The starting design is a 122-residue nanobody set against a bacterial MarR family transcriptional regulator, which it meets with all three CDRs and part of its framework.

Target: MTTKRSLDIQVKRIYDSPAPDDGSRVLIDRLWPRGVSKERAGLDAWEKELAPSDELRRWYGHDPDHYDEFAARYRQELAEPARAAELDRLRALARAGRLTLLTATKDLPHGHVRVLTDVLTSS

Starting nanobody: AVQLQASGGGFVQPGGSLRLSCAASGFTFSIAEMGWFRQAPGKEREFVSYIERSDGYTYYEDSVKGRFTISRDNSKNTVYLQMNSLRAEDTATYYCAAAVRDRATRRANLYWGQGTQVTVSS

A model of the two together, with the target as the first chain:
């Protein structure tokens, strides 16, 4: 029986301890998080080009009143052809195993990783 | 060791057809996600198609939908790309790829084969 399989994506803060079943661990921040060594982070990849641009991040300023426009503009950034191969790689990791997206951002419901997860799971 | 050997490329006129094959070894083929990517000179590698494990669901990049068909034969450890109605813009090196889940963890490993050249020219 042929059915479309859902992607296995979870989101964690980089400061949370790595778990044995995190699968592929990918950091989605443009800047390296303070106080985290690369050894302790246990990353499979640092996809800083998939994080929001510096211009967009500064404009947003983590203001919840701006979240809807931030999300729309970030989706536009992710739709650029230069991002397509990286997004396809993340999708392949999440189809075949688990993809754990990591960020230093505290407000996960109003953060960029929620937008990225939506983009990965949409066609 | 994982091996992916793509073949079936060649020269073809616009409107013509080619069938690419990719023979796989070194992993359990039936549980692997299999796919095709392509890269033209001076361009980024781009997704073409993939097929989910087992008798899996298929996915296509928009510009090839209706023209290309991915399939797999698990008894021969082979994935295919049937390419019809070929256009000059389909000219590229085509790469077979596999995503293979580690049995002990949730981690997936991505593997790439050697490319096979497809040239569409009058």

All structures and binding effects here are model predictions, and experiments might show something different. Numbering runs sequentially along each chain, not by an antibody scheme, and residues are the binder's unless assigned to the target.

CDR2 lies along the target's N-terminal loop, with Tyr57 and Tyr59 against it and Glu52 and Arg53 beside target Arg5. Glu33, Tyr50, Ala108 and Leu110 cover the target helix bearing Leu93, Arg95 and Ala96, while framework Phe47 rests on target Asp88. In CDR3, Arg106 and Arg107 form salt bridges with target Asp8 and Asp44, respectively. Each mutant is compared with its parent, the best design up to that point.

The first mutant carries R53I in CDR2, and in simulations of the complex it is predicted to bind more favorably than the starting design. Arg53 lies against target Arg5, placing positive charge beside positive charge, whereas Ile53 makes no lasting contact. The gain plausibly comes from relieving that repulsion. The fit also shifts elsewhere: Ala32, Phe37 and Glu44 settle against target Ala96, Asp88 and Pro81, respectively, and Leu110 leaves target Leu93. R53I is carried forward.

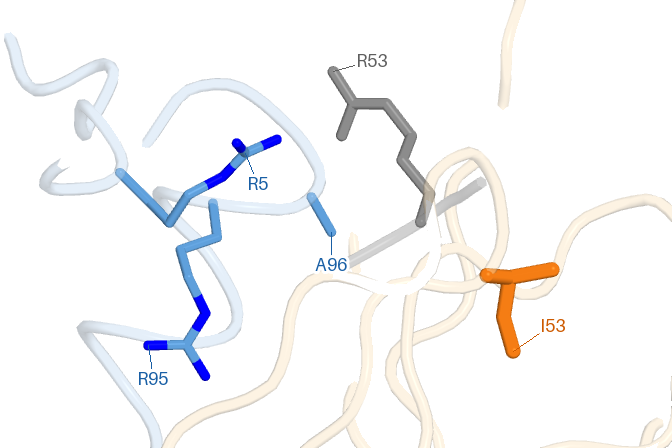
R53I is shown with target Arg5, Arg95 and Ala96, with the old side chain gray, the new one orange and target residues blue. Dashes in these pictures mark polar contacts in a single prediction; the discussion ignores those that don't recur across predictions.

The binder is next modified through F29S in CDR1 and E52D in CDR2, and its predicted affinity rises. Position 29 has no steady hold on the target before or after. Asp52 keeps the salt bridge to target Arg5 without the packing of the longer glutamate. Tyr50 gains a hydrogen bond to target Arg95, while Arg101 stops packing against target Ala96. The shorter acid may suit the spacing, but neither swap is tested alone. Both join the parent.

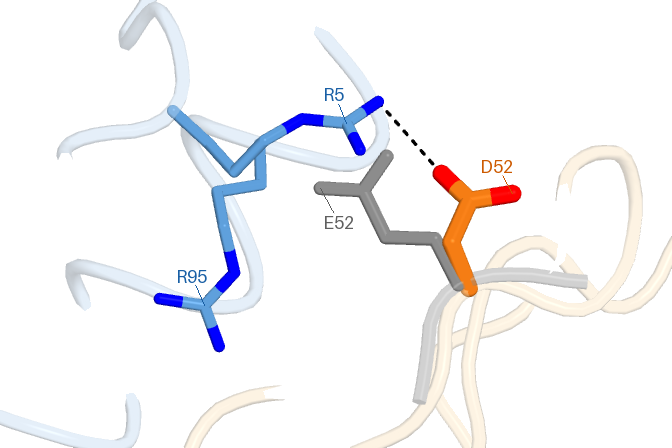
E52D is shown with target Arg5 and Arg95.

For this binder, pairing T105S with R106G in CDR3 is predicted to hinder binding severely. Arg106 bridges to target Asp8 and, despite their shared charge, lies against target Arg98, to which it makes a backbone hydrogen bond. Glycine loses these interactions and only grazes the surface, and Ser105 adds just a faint touch on target Pro20. Losing the arginine is the likelier cause, and the parent stays.

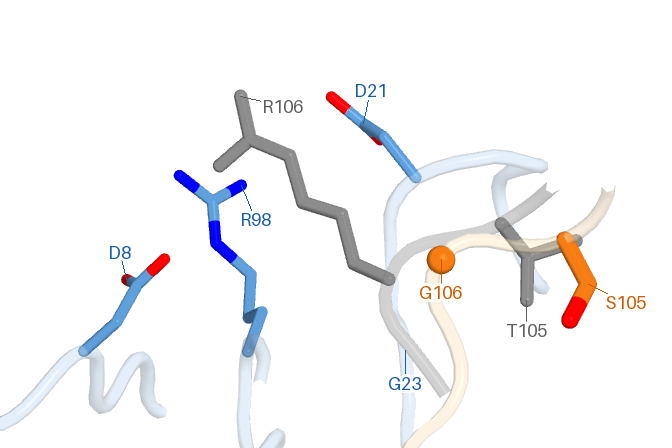
R106G and T105S are shown with target Asp8, Asp21, Gly23 and Arg98.

The mutant with E33F, D52E, I53R and R107K looks, in the model, like a worse binder than the parent. Phe33 spreads over target Ala92, Arg95 and Ala96 but gives up the salt bridge that the parent's Glu33 makes to that arginine. Glu52 and Lys107 preserve their positions' salt bridges, and the restored Arg53 finds no stable partner. Phe37 and Ala108 lose contacts on the helix, while Thr105 and Leu110 make new ones. Nonpolar packing may be a poor exchange for the charge pair at position 33, though the other swaps could contribute. None is kept.

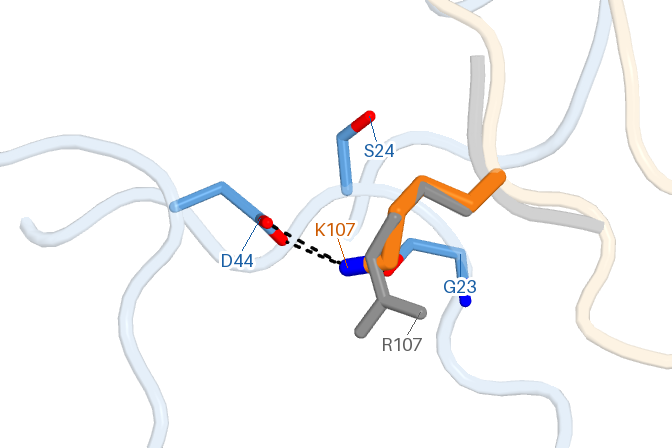
R107K is shown with target Gly23, Ser24 and Asp44.

In simulations, a mutant combining A32L, E33A, R107K and N109Y is predicted to bind far less favorably than the parent. It has no reliable placement on the target, so its contacts cannot be read. In the parent, Ala32 sits against target Ala96, Glu33 pairs with target Arg95, and Asn109 skims target Leu93. Removing the acid while adding bulk at positions 32 and 109 may spoil the fit along this helix.

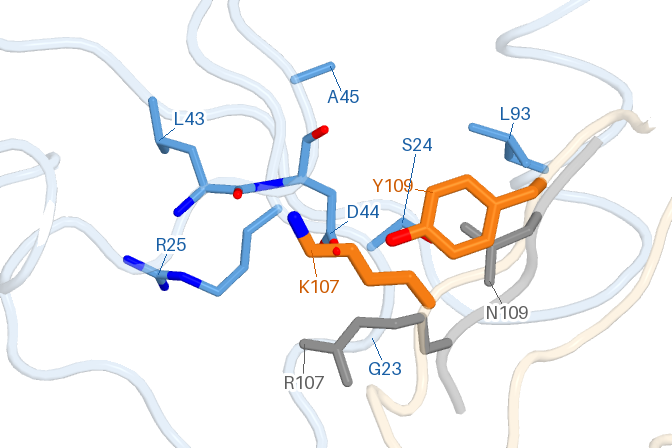
R107K and N109Y are laid onto the parent's pose, with target residues including Gly23, Asp44 and Leu93.

With E33D in CDR1 and D55F in CDR2, computed affinity falls sharply, and the model settles on no convincing complex. The parent's Glu33 and Asp55 form salt bridges with target Arg95 and Arg5, respectively. Aspartate may be too short for the first, and phenylalanine has no charge to offer the second. Either swap could account for the loss.

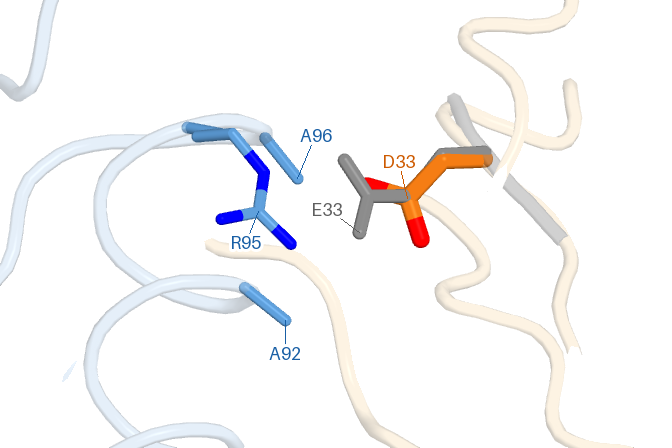
E33D is laid onto the parent's pose beside target Ala92, Arg95 and Ala96.

Together, A32Y, R106H, R107N and N109L are expected to hinder binding greatly. The mutant's position on the target is uncertain, so only the old contacts offer a guide. The swaps remove the arginines that pair with target Asp8 and Asp44 and put a large ring where Ala32 meets target Ala96. Lost charge pairing and crowding are both plausible.

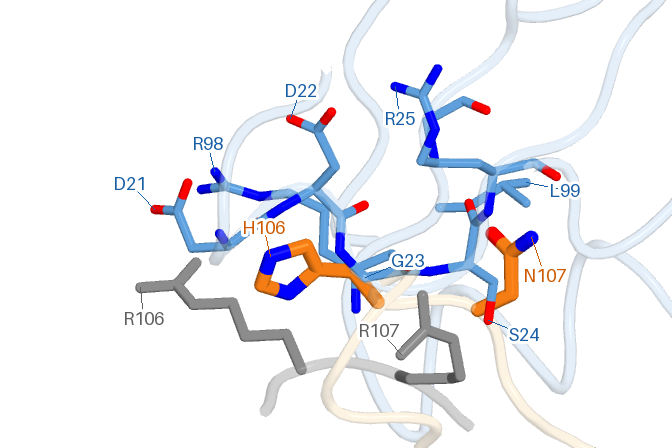
R106H and R107N are laid onto the parent's pose, with target residues including Asp21, Gly23 and Arg98.

The single CDR3 swap L110I gives what looks like a worse binder than the parent in the predictions. The parent's Leu110 rests on target Arg89, and Ile110 keeps that contact while also reaching target Leu93. Over in CDR2, however, Tyr57 loses its packing on target Thr3 and its hydrogen bond to that residue's backbone. A small shift of the whole binder may cost more than the local packing gains. The parent is retained.

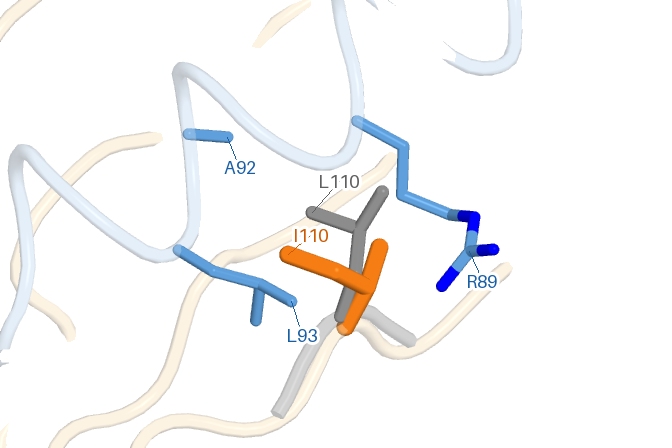
L110I is shown with target Arg89, Ala92 and Leu93.

In the simulated complex, the mutant with R106H and R107A is predicted to bind far less favorably than the parent. His106 keeps the backbone hydrogen bond to target Arg98, Ala107 still touches target Gly23, and Thr105 adds a backbone hydrogen bond to that glycine. The salt bridges to target Asp8 and Asp44 are gone. Since the loop still reaches its site, this suggests that backbone contacts cannot stand in for its positive charges.

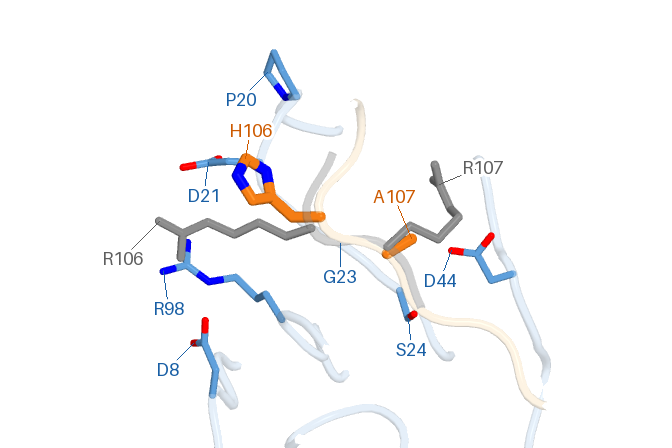
R106H and R107A are shown with target residues including Asp8, Gly23, Asp44 and Arg98.

The swaps E33S, I53S, Y57G and R107K come next, and predicted affinity falls. Ser33 loses the salt bridge to target Arg95. Gly57 gives up the tyrosine's packing on target Thr3 and Arg5, along with its hydrogen bond to the target backbone. Position 53 still has no steady contact, and Lys107 holds on to target Asp44. CDR3 gains contacts as the framework sheds others, but the trimmed side chains at 33 and 57 seem the likeliest cost.

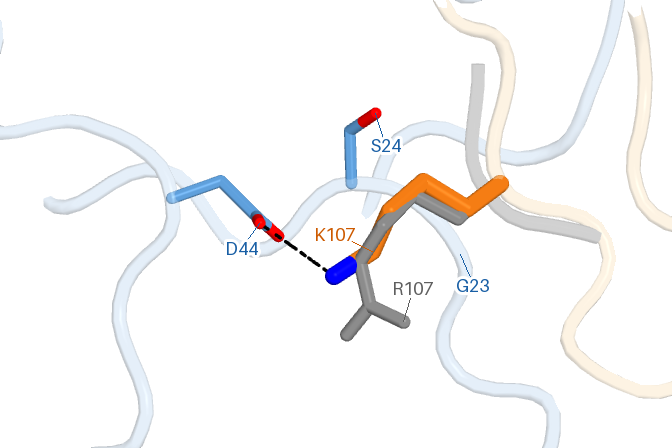
R107K is shown beside target Gly23, Ser24 and Asp44.

For this binder, R106D alone is predicted to hinder binding severely. No dependable bound arrangement emerges. The swap puts a negative charge where arginine pairs with target Asp8, probably turning attraction into repulsion. An acid might seem a good partner for nearby target Arg98, but the result suggests that satisfying the target's aspartate matters more.

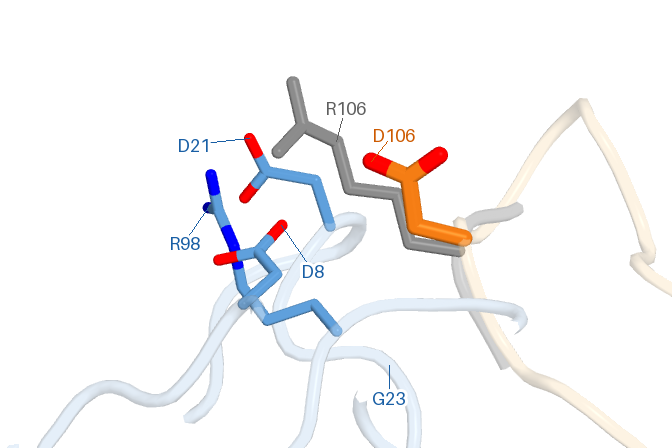
R106D is shown with target Asp8, Asp21, Gly23 and Arg98.

The mutant with Y59L and R107P looks, as modelled, like a much worse binder than the parent, and it cannot be placed with confidence. Tyr59 only brushes target Ser123 in the parent, whereas Arg107 lies against target Gly23 and bridges to target Asp44. Proline removes that charge and restricts the CDR3 backbone, making it the stronger suspect.

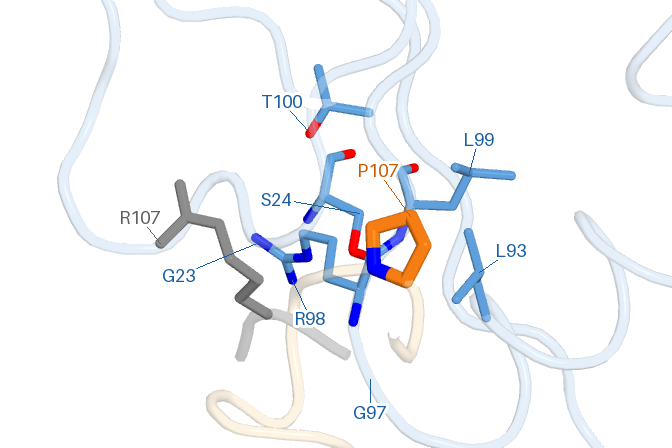
R107P is laid onto the parent's pose, with target residues including Gly23, Ser24 and Arg98.

From the simulations, the mutant carrying Y50T, Y57E, R106K and L110V is expected to bind far less favorably than the parent. Its bound geometry is unresolved. The swaps remove the Tyr50 ring from target Arg95 and the Tyr57 ring from target Thr3 and Arg5, and shorten the side chain facing target Arg89. Lys106 retains a positive charge, but amid so much change its ability to replace arginine remains unknown.

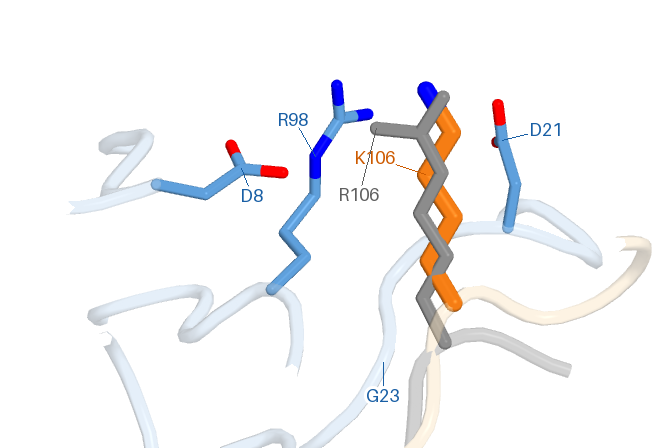
R106K is shown with target Asp8, Asp21, Gly23 and Arg98.

When the binder is modified through D52E, D55Y, A99I and N109V, its computed affinity falls steeply. Glu52 still bridges to target Arg5, but Tyr55 loses the aspartate's salt bridge to it. Tyr57 also leaves that arginine and loses its hydrogen bond to target Thr3. On the helix, Ile99 packs against target Ala92, and Val109 remains marginal. A weakened hold on the target's N-terminal loop probably outweighs the added packing.

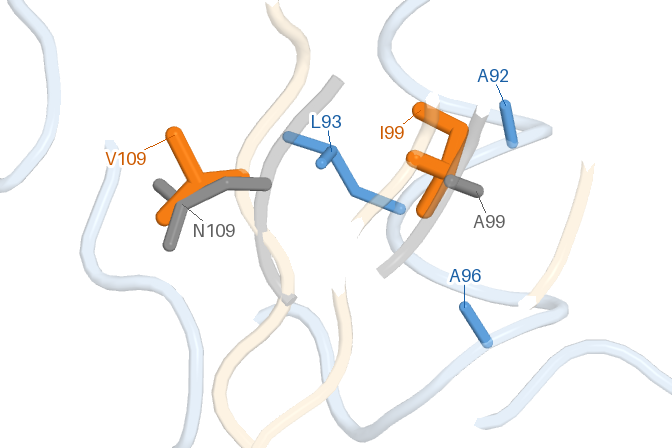
A99I and N109V are shown with target Ala92, Leu93 and Ala96.

Combining A32V, R101L, R107K and L110I is predicted to help binding. Val32 stays against target Ala96, while Leu101 gives up the arginine's hydrogen bond to that residue's backbone. Lys107 preserves the contacts with target Gly23 and Asp44, and position 110 moves from target Arg89 to the more hydrophobic target Leu93. Thr105 gains a backbone hydrogen bond to target Gly23, and framework contacts with target Pro81 and Asp88 drop away. These exchanges do not clearly explain the gain. L110I alone is unfavorable and R107K also appears in poorer mutants, so context seems to matter. All four swaps are kept.

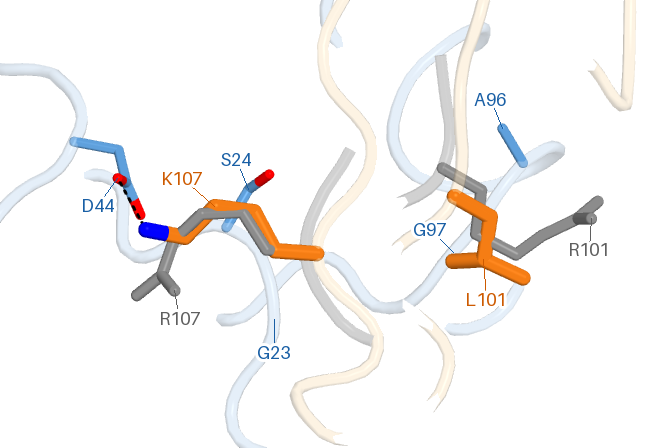
R107K and R101L are shown with target Gly23, Ser24, Asp44, Ala96 and Gly97.

This mutant is the best design overall, predicted to bind far better than the start and with a confidently modelled interface. It carries F29S, A32V, E52D, R53I, R101L, R107K and L110I.

Final nanobody: AVQLQASGGGFVQPGGSLRLSCAASGFTSSIVEMGWFRQAPGKEREFVSYIDISDGYTYYEDSVKGRFTISRDNSKNTVYLQMNSLRAEDTATYYCAAAVLDRATRKANIYWGQGTQVTVSS

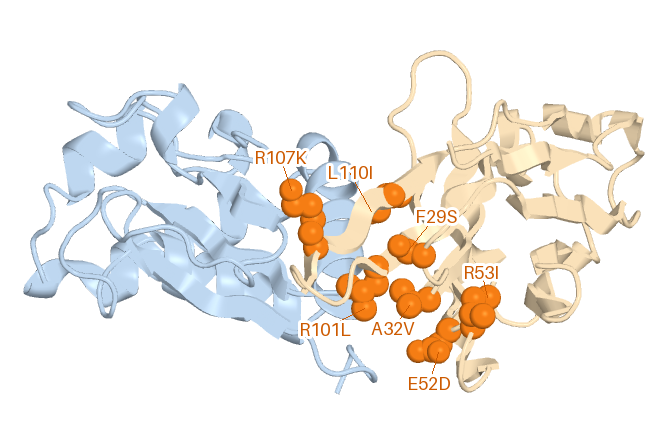
The whole final complex is shown with the target pale blue, the binder pale orange and side chains that differ from the start as orange spheres.

The predictions favor a binder that matches this target's charges patch by patch. The clearest case is arginine at 106, facing target Asp8, accompanied by arginine or lysine at 107 for target Asp44. Target Arg5 is best served by aspartates at 52 and 55, tyrosine at 57 and an uncharged residue such as isoleucine at 53. Along the helix, the favored design sets Glu33 and Tyr50 against target Arg95, with compact nonpolar side chains at 32 and 108 on target Ala96 and isoleucine at 110 on target Leu93. Most of these preferences are inferred from combined swaps. Within that limit, the predictions argue against neutralizing or reversing the charges at 106 and 107, removing the tyrosines at 50 and 57, or trading the salt bridges at 33 and 55 for hydrophobic bulk.